The target is D-ribose pyranase from Bacteroidota.

Target sequence: MSWKRQLKEALPLLGHRNWILVVDKAYPLQSAQGITTIYTNERLLYVLKYLLKRMRREQHVKPIVYNDKELLFMRDDLCEGIDTFKSELTRLLSKSDVQVLPHEQIFSKLEEASAHFNVLVLKSDCLMPYTSVFLELDCGYWAAYKEKTLRERIS

Starting minibinder: NLNLTEAERQAKIAKYKDYIASYKELDKLLQEVIKEAEDEGRKNSAQYFKAAKKANQAMLKHAQAMLKKLQ

Predicted starting complex, target first:
């Protein structure tokens, strides 16, 4: 089964608190039962573009995108090709809800999430470090201001 | 480094010219996506793209200074 078909079958099952990761090739294969890893054999930004397109059709989830803070400070002098990657990534994320954290802090969030909730890892062919893109799934039909209003009614 | 051969100097000049071109393209893109994020009320994204723009501008300024010293 292709990785695209596997993704299409997984998305209806994933919800609030699940994560989908698009990772570089050296990203570790994790043994936790809640983590499913699919090797895509594709370029990272191709996988990300496809994933974002599929998610825009879903009404039950919306992604919060995390990028490594380290990526902001990488240039071609440290990693050939990273400047072009950053330009293309910026274009792909222009309409997304994006946040930045140091890699260690993103990994800590993933460790907590994977203890109780499924994580889907889409592993790419990318050979550049700190290029992974981490999507936390949030409820697509709720909002913080509505939650605040509800909490005030209950008190 | 002040002790460069002429071949090394020309190679560095070409490198910094390429970096400058790339940094200028990204700066323009970031300016556009920051405005989009602000117009749509996406505060976290605007802050992310502004941080990226600051980092990129620092590297552009450095590359321009290095190119000037080499020429």
């Amino acid at each position: 089964m292709s990785w695209k078909r596997q993704l299409k079958e997984a998305l209806p099952l994933l919800g609030h608190r699940n994560w989908i990761l698009v990772v570089d090739k050296a990203y570790p294969l994790q043994s936790a039962q809640g983590i499913t890893t699919i090797y895509t054999n594709e370029r990272l930004l191709y996988v990300l573009k496809y994933l974002l397109k599929r998610m825009r059709r879903e009404q039950h989830v919306k992604p919060i995108v995390y990028n490594d803070k380290e990526l902001l400070f990488m240039r071609d002098d440290l990693c050939e090709g990273i400047d072009t990657f950053k330009s293309e990534l910026t274009r792909l994320l222009s309409k997304s809800d994006v946040q930045v954290l140091p890699h260690e802090q993103i990994f800590s969030k993933l460790e907590e999430a994977s203890a109780h909730f499924n994580v889907l890892v889409l592993k790419s062919d990318c050979l550049m470090p700190y290029t992974s893109v981490f999507l936390e799934l949030d409820c697509g039909y709720w909002a913080a201001y509505k939650e605040k209003t509800l909490r005030e009614r209950i008190s | 480094n002040l002790n460069l051969t002429e071949a090394e100097r020309q190679a560095k000049i070409a490198k910094y010219k390429d970096y400058i071109a790339s940094y200028k393209e990204l700066d323009k893109l970031l300016q556009e996506v920051i405005k989009e994020a602000e117009d749509e009320g996406r505060k976290n994204s605007a802050q992310y793209f502004k941080a990226a723009k600051k980092a990129n501008q620092a590297m552009l300024k450095h590359a321009q200074a290095m190119l000037k010293k080499l020429q």

All structures and binding changes here are computed predictions, not measurements.

The first variant is Phe49Ile, in the binder's second helix, where the phenylalanine rests against target Thr90 and Ser94. It is computed to be strongly unfavorable, and the binder has no reliable placement. A shorter, branched side chain probably cannot cover the surface that the flat ring does.

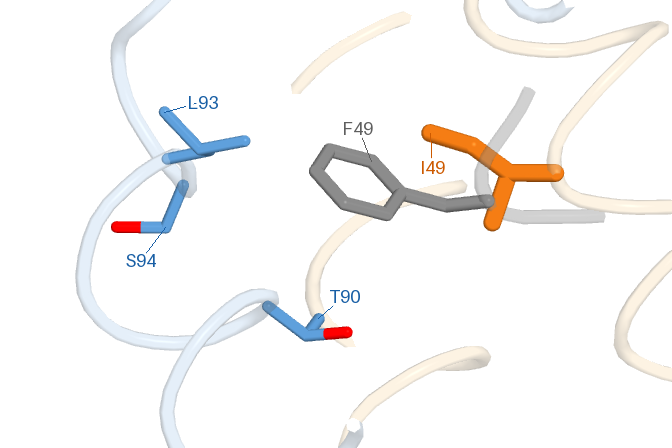
Phe49Ile beside target Thr90, Leu93 and Ser94, with the old side chain gray, the new one orange and target residues blue. In every panel, a dashed line is a polar contact in that particular model; the discussion ignores those that don't recur across predictions.

Leu26Gln/Leu29Ala/Ala51Asp alters both helices. Leu26 touches target Ser87, Leu29 spans target Ser87, Thr90 and Arg91, and Ala51 grazes target Leu72. The combination is computed to be unfavorable, with an uncertain pose. Losing greasy surface or putting a charge beside a leucine could each be responsible.

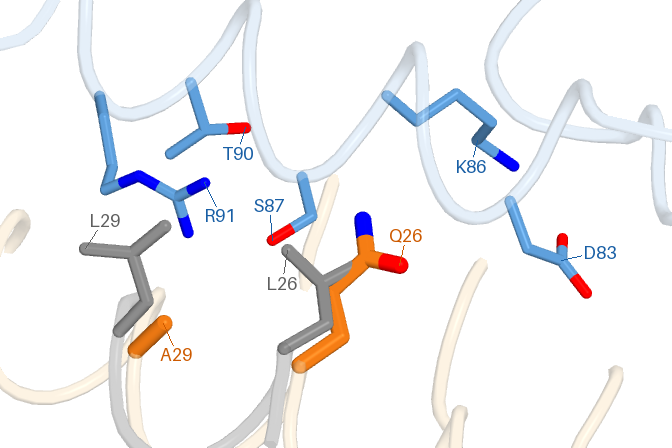
Leu26Gln and Leu29Ala near target Ser87, Thr90 and Arg91.

In Glu36Asp/Arg42Gln/Tyr48Trp, the original Glu36 forms a salt bridge with target Lys95. Arg42, in the loop between the helices, leans on that lysine and hydrogen bonds to the target backbone at Ser94 and Ser96. Tyr48 hydrogen bonds to target Asn67 and nestles among Leu72, Val98 and Val100. The computed effect is unfavorable. No dependable pose emerges, and the blame cannot be divided.

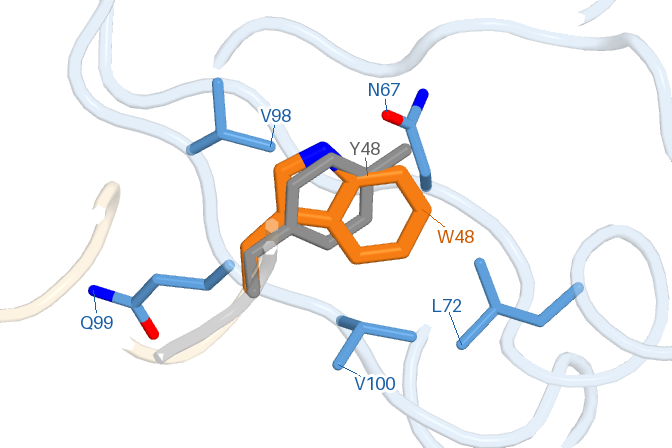
Tyr48Trp among target Asn67, Leu72, Val98 and Val100.

Leu30Phe/Glu40Thr/Arg42Ala replaces a leucine that brushes target Thr90, a glutamate paired with target Lys95, and the loop arginine. This too is computed to be unfavorable and leaves the pose unresolved. Stripping polar contacts from around the target's loop may be the cause, though the bulkier residue at 30 could contribute.

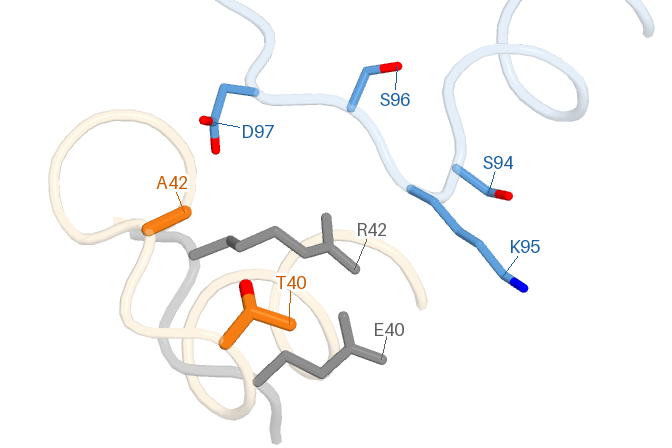
Arg42Ala and Glu40Thr near target Ser94, Lys95 and Ser96.

Next comes Asp39Lys/Ala55Ile/His62Phe. Asp39 and His62 have no lasting target contact, while the backbone of Ala55 hydrogen bonds to target Arg75. The variant is computed to be favorable and becomes the incumbent, the design that subsequent variants build on and are compared with. Ile55 now lies against target Leu72 and Phe73, while Lys39 and Phe62 make no steady contact. Covering that hydrophobic patch is the likeliest explanation, although Ile55 is not tested alone.

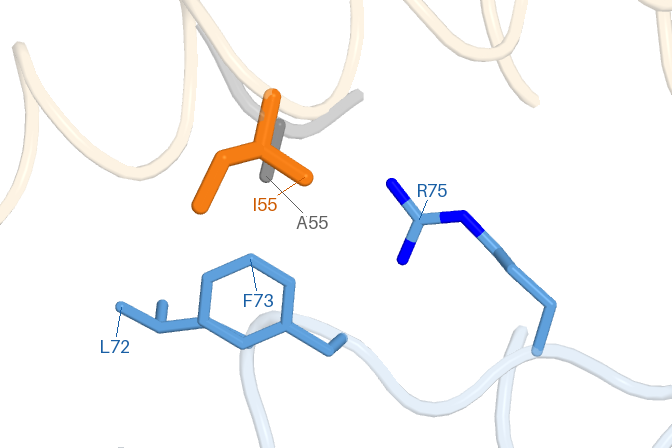
Ala55Ile beside target Leu72, Phe73 and Arg75.

Leu29Met changes a first-helix residue that now sits against target Thr90 and Arg91. Conservative as it looks, it is computed to be highly unfavorable, with no trustworthy pose. The site seems to need leucine's compact, branched shape as well as its hydrophobicity.

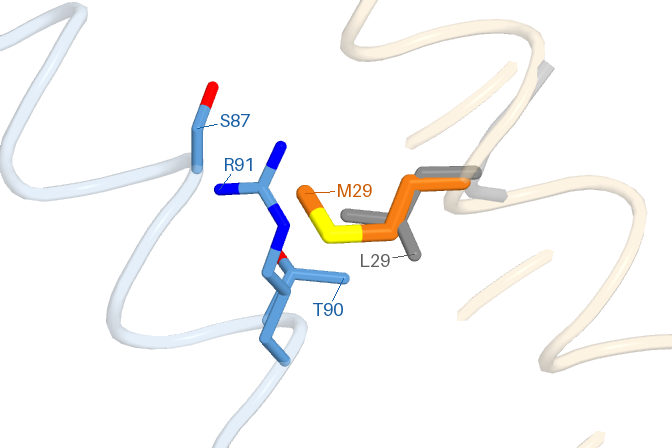
Leu29Met, overlaid on the incumbent's pose, near target Ser87, Thr90 and Arg91.

Arg42Asp reverses the charge of the loop residue that meets target Lys95 and the backbone of Ser94 and Ser96. The computed result is very unfavorable, and the binder's placement becomes uncertain. An acid might seem a natural partner for the lysine, but aspartate is short and cannot donate hydrogen bonds to backbone carbonyls, which is probably arginine's job here.

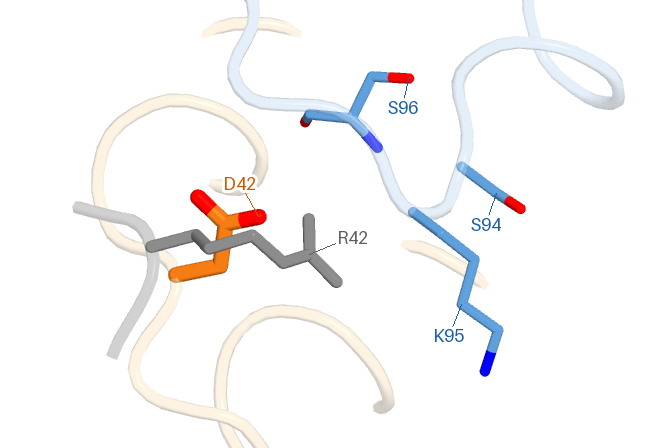
Arg42Asp beside target Ser94, Lys95 and Ser96.

Tyr23Asn/Ser45Lys/Asn56Gln involves two neighbors of target Arg75: Tyr23 lies against it and Asn56 hydrogen bonds to it. Ser45 hydrogen bonds to the target backbone at Ser96 and Val98. Together the mutations are computed to be strongly unfavorable, yielding no clear pose. A long lysine may not fit so near the target's backbone, but the other mutations cannot be excused.

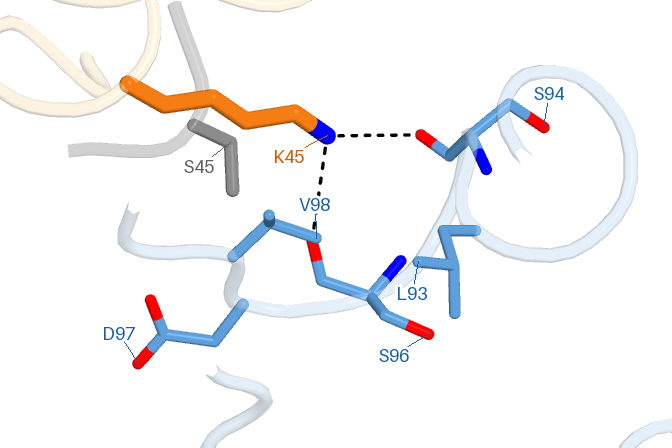
Ser45Lys near target Ser96, Asp97 and Val98.

Ser45Pro changes that serine alone, removing its hydroxyl and the backbone NH available for bonding to the target. It is computed to be about neutral, so the incumbent stays. Pro45 loses the hydrogen bonds and rests against target Asp97. Elsewhere, Glu40 pairs with target Lys95 as Glu36 lets go, Arg42 sits close to that like charge, and Tyr48 reaches target Gln99. Compact packing and these adjustments apparently offset the lost bonds.

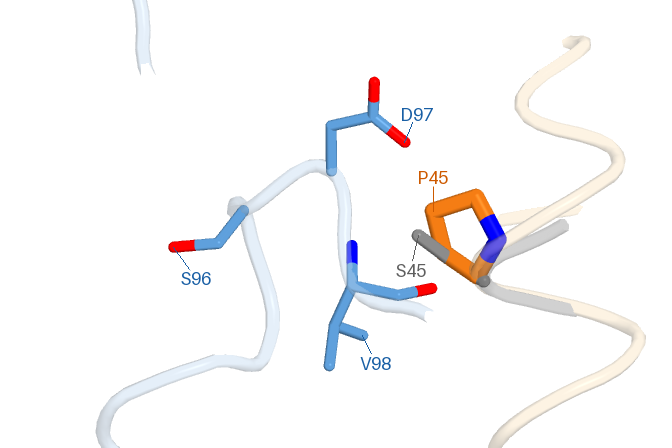
Ser45Pro beside target Ser96, Asp97 and Val98.

Tyr19Arg/Val33Leu/Glu36Gln runs along the first helix, where the old residues touch target Asp76, Ser94 and Lys95 respectively, Glu36 through a salt bridge. It is computed to be unfavorable by a wide margin, and no pose can be trusted. Crowding at 33, the missing charge at 36 and the loss of the tyrosine ring are all candidates.

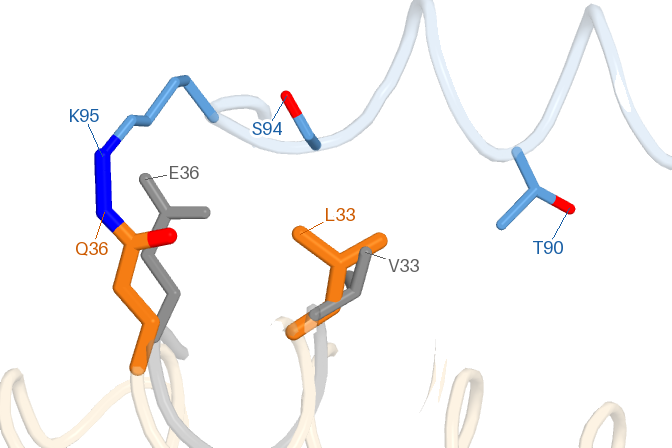
Glu36Gln and Val33Leu near target Thr90, Ser94 and Lys95.

Met59Asp swaps a second-helix methionine that lies against target Arg75. The change is computed to be favorable, and the incumbent takes it up. Asp59 keeps the contact and adds a salt bridge, so the gain plausibly comes from giving the arginine an oppositely charged partner.

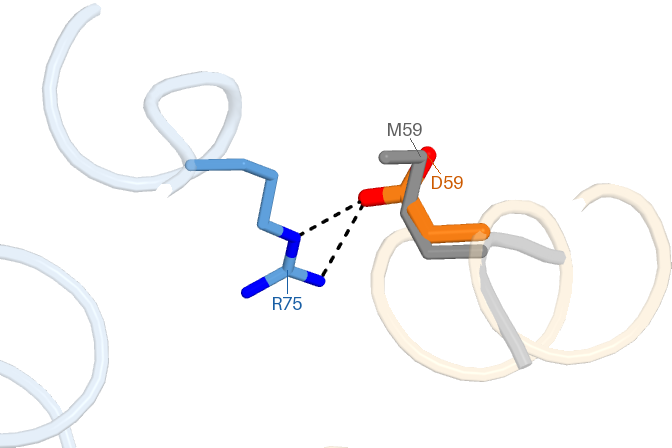
Met59Asp beside target Arg75.

Ala52Pro falls within the second helix, at an alanine that only skims target Leu72. Its computed effect is severely unfavorable, with no settled pose. Proline breaks a helix's backbone hydrogen bonding, and here it probably distorts the segment carrying Tyr48 and Ile55.

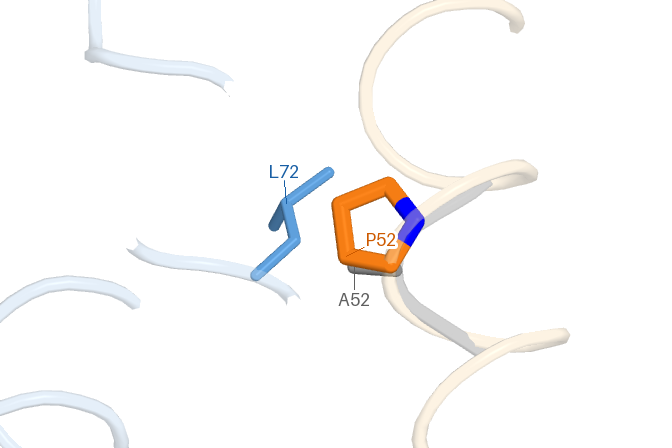
Ala52Pro, overlaid on the incumbent's pose, near target Leu72.

One position earlier, Ala51Leu enlarges a residue that has no steady target contact in the incumbent. This is computed to be favorable and is carried forward. Leu51 reaches target Leu72, probably extending the hydrophobic cover provided by Tyr48 and Ile55. Leu26 also regains target Ser87, while Tyr23 and Asn56 lose their contacts with target Arg75.

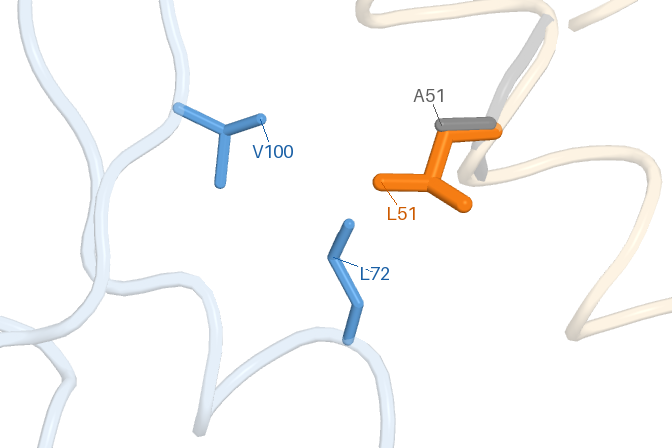
Ala51Leu beside target Leu72 and Val100.

Val33Met/Asn44Gln/Phe49Leu changes residues that touch target Ser94, Gln99 and Thr90 respectively. The variant is computed to be strongly unfavorable. The binder shifts: Met33 still meets target Ser94 and Tyr48 picks up target Leu101, but Gln44 and Leu49 have no stable contact, and Arg42 loses its hold on the target's loop. That lost anchoring may explain the drop, though no single mutation can be blamed.

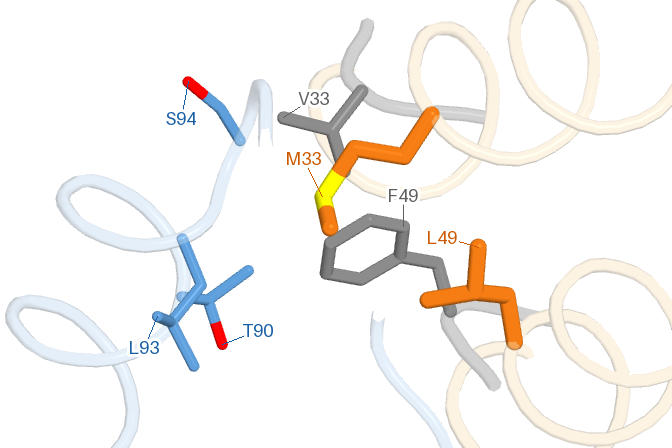
Val33Met and Phe49Leu near target Thr90, Leu93 and Ser94.

Glu36Pro/Arg42Gln/Phe49Leu replaces the glutamate and arginine flanking target Lys95, along with the ring on target Thr90. The computation finds it unfavorable. Pro36 loses contact, Leu49 only just reaches Thr90, and Gln42 instead bonds to the backbone of target Lys95 and touches Asp97. The first helix trades contacts too, gaining some but losing the salt bridge from Glu25 to target Arg91. Smaller side chains and a helical proline may all loosen the fit.

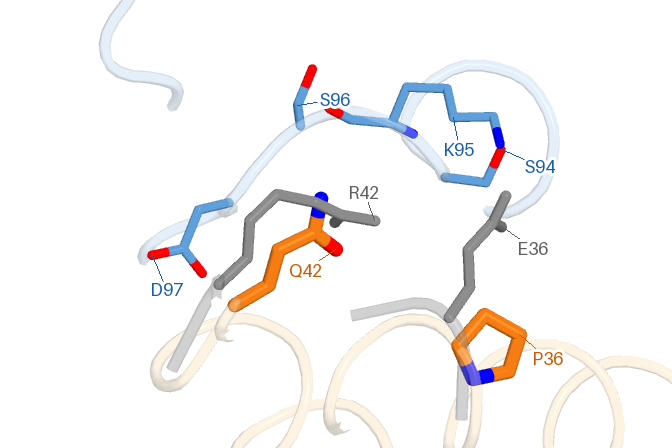
Arg42Gln and Glu36Pro near target Ser94, Lys95, Ser96 and Asp97.

Phe62His restores the starting residue at a position with no lasting target contact. It is computed to make essentially no difference, and Phe62 is retained. Histidine makes no steady contact either, suggesting that Phe62 contributed little to the gain it shared with Lys39 and Ile55.

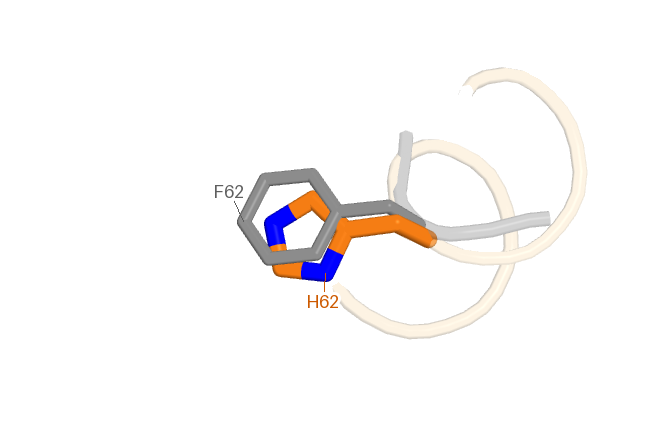
Phe62His, with no target residue close enough to be drawn.

In Leu30Ala/Val33Asn/Asn44Leu, the old residues graze target Thr90, lie against target Ser94 and touch target Gln99 respectively. The computed outcome is roughly neutral, leaving the incumbent in place. Ala30 and Leu44 keep similar contacts, while Asn33 stays on Ser94 and adds a hydrogen bond to the backbone of target Thr90. These positions seem to tolerate changes in polarity, although gains and losses could be canceling.

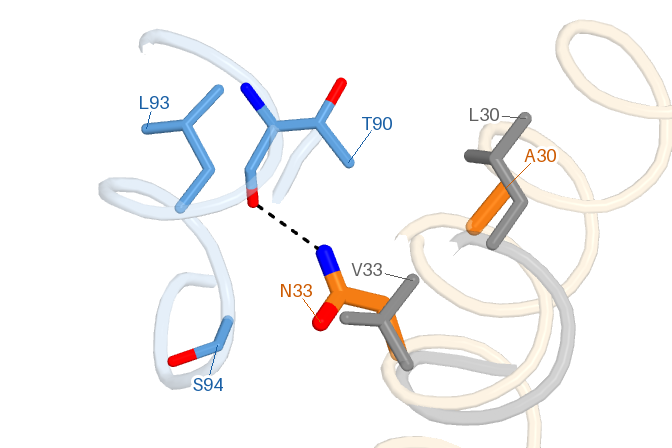
Val33Asn and Leu30Ala near target Thr90, Leu93 and Ser94.

The best design overall carries Asp39Lys/Ala51Leu/Ala55Ile/Met59Asp/His62Phe. It is computed to be far more favorable than the start, with a confidently predicted interface.

Final sequence: NLNLTEAERQAKIAKYKDYIASYKELDKLLQEVIKEAEKEGRKNSAQYFKLAKKINQADLKFAQAMLKKLQ

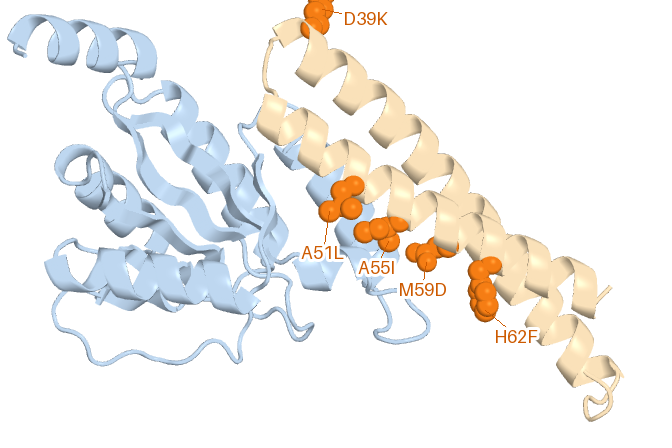
The final complex, with the target pale blue, the binder pale orange and side chains that differ from the start as orange spheres.

For this target, the predictions favor hydrophobic cover over its Leu72 and Phe73, supplied by binder Leu51 and probably Ile55, and an acid at binder position 59 to pair with its Arg75. Binder Tyr48 adjoins that patch and hydrogen bonds to target Asn67, though it is never tested alone. Against the target helix bearing Thr90, they favor leucine at binder position 29 and an aromatic ring at 49. At the target's Ser94 to Ser96 loop, they favor a long hydrogen bond donor, binder Arg42. Binder position 45 accepts compact serine or proline, while 30, 33, 44 and 62 allow some latitude.

The predictions argue against an acid at 42, proline at 52 in the contact helix, and seemingly mild hydrophobic swaps at 29 and 49, where shape appears to matter as much as chemistry.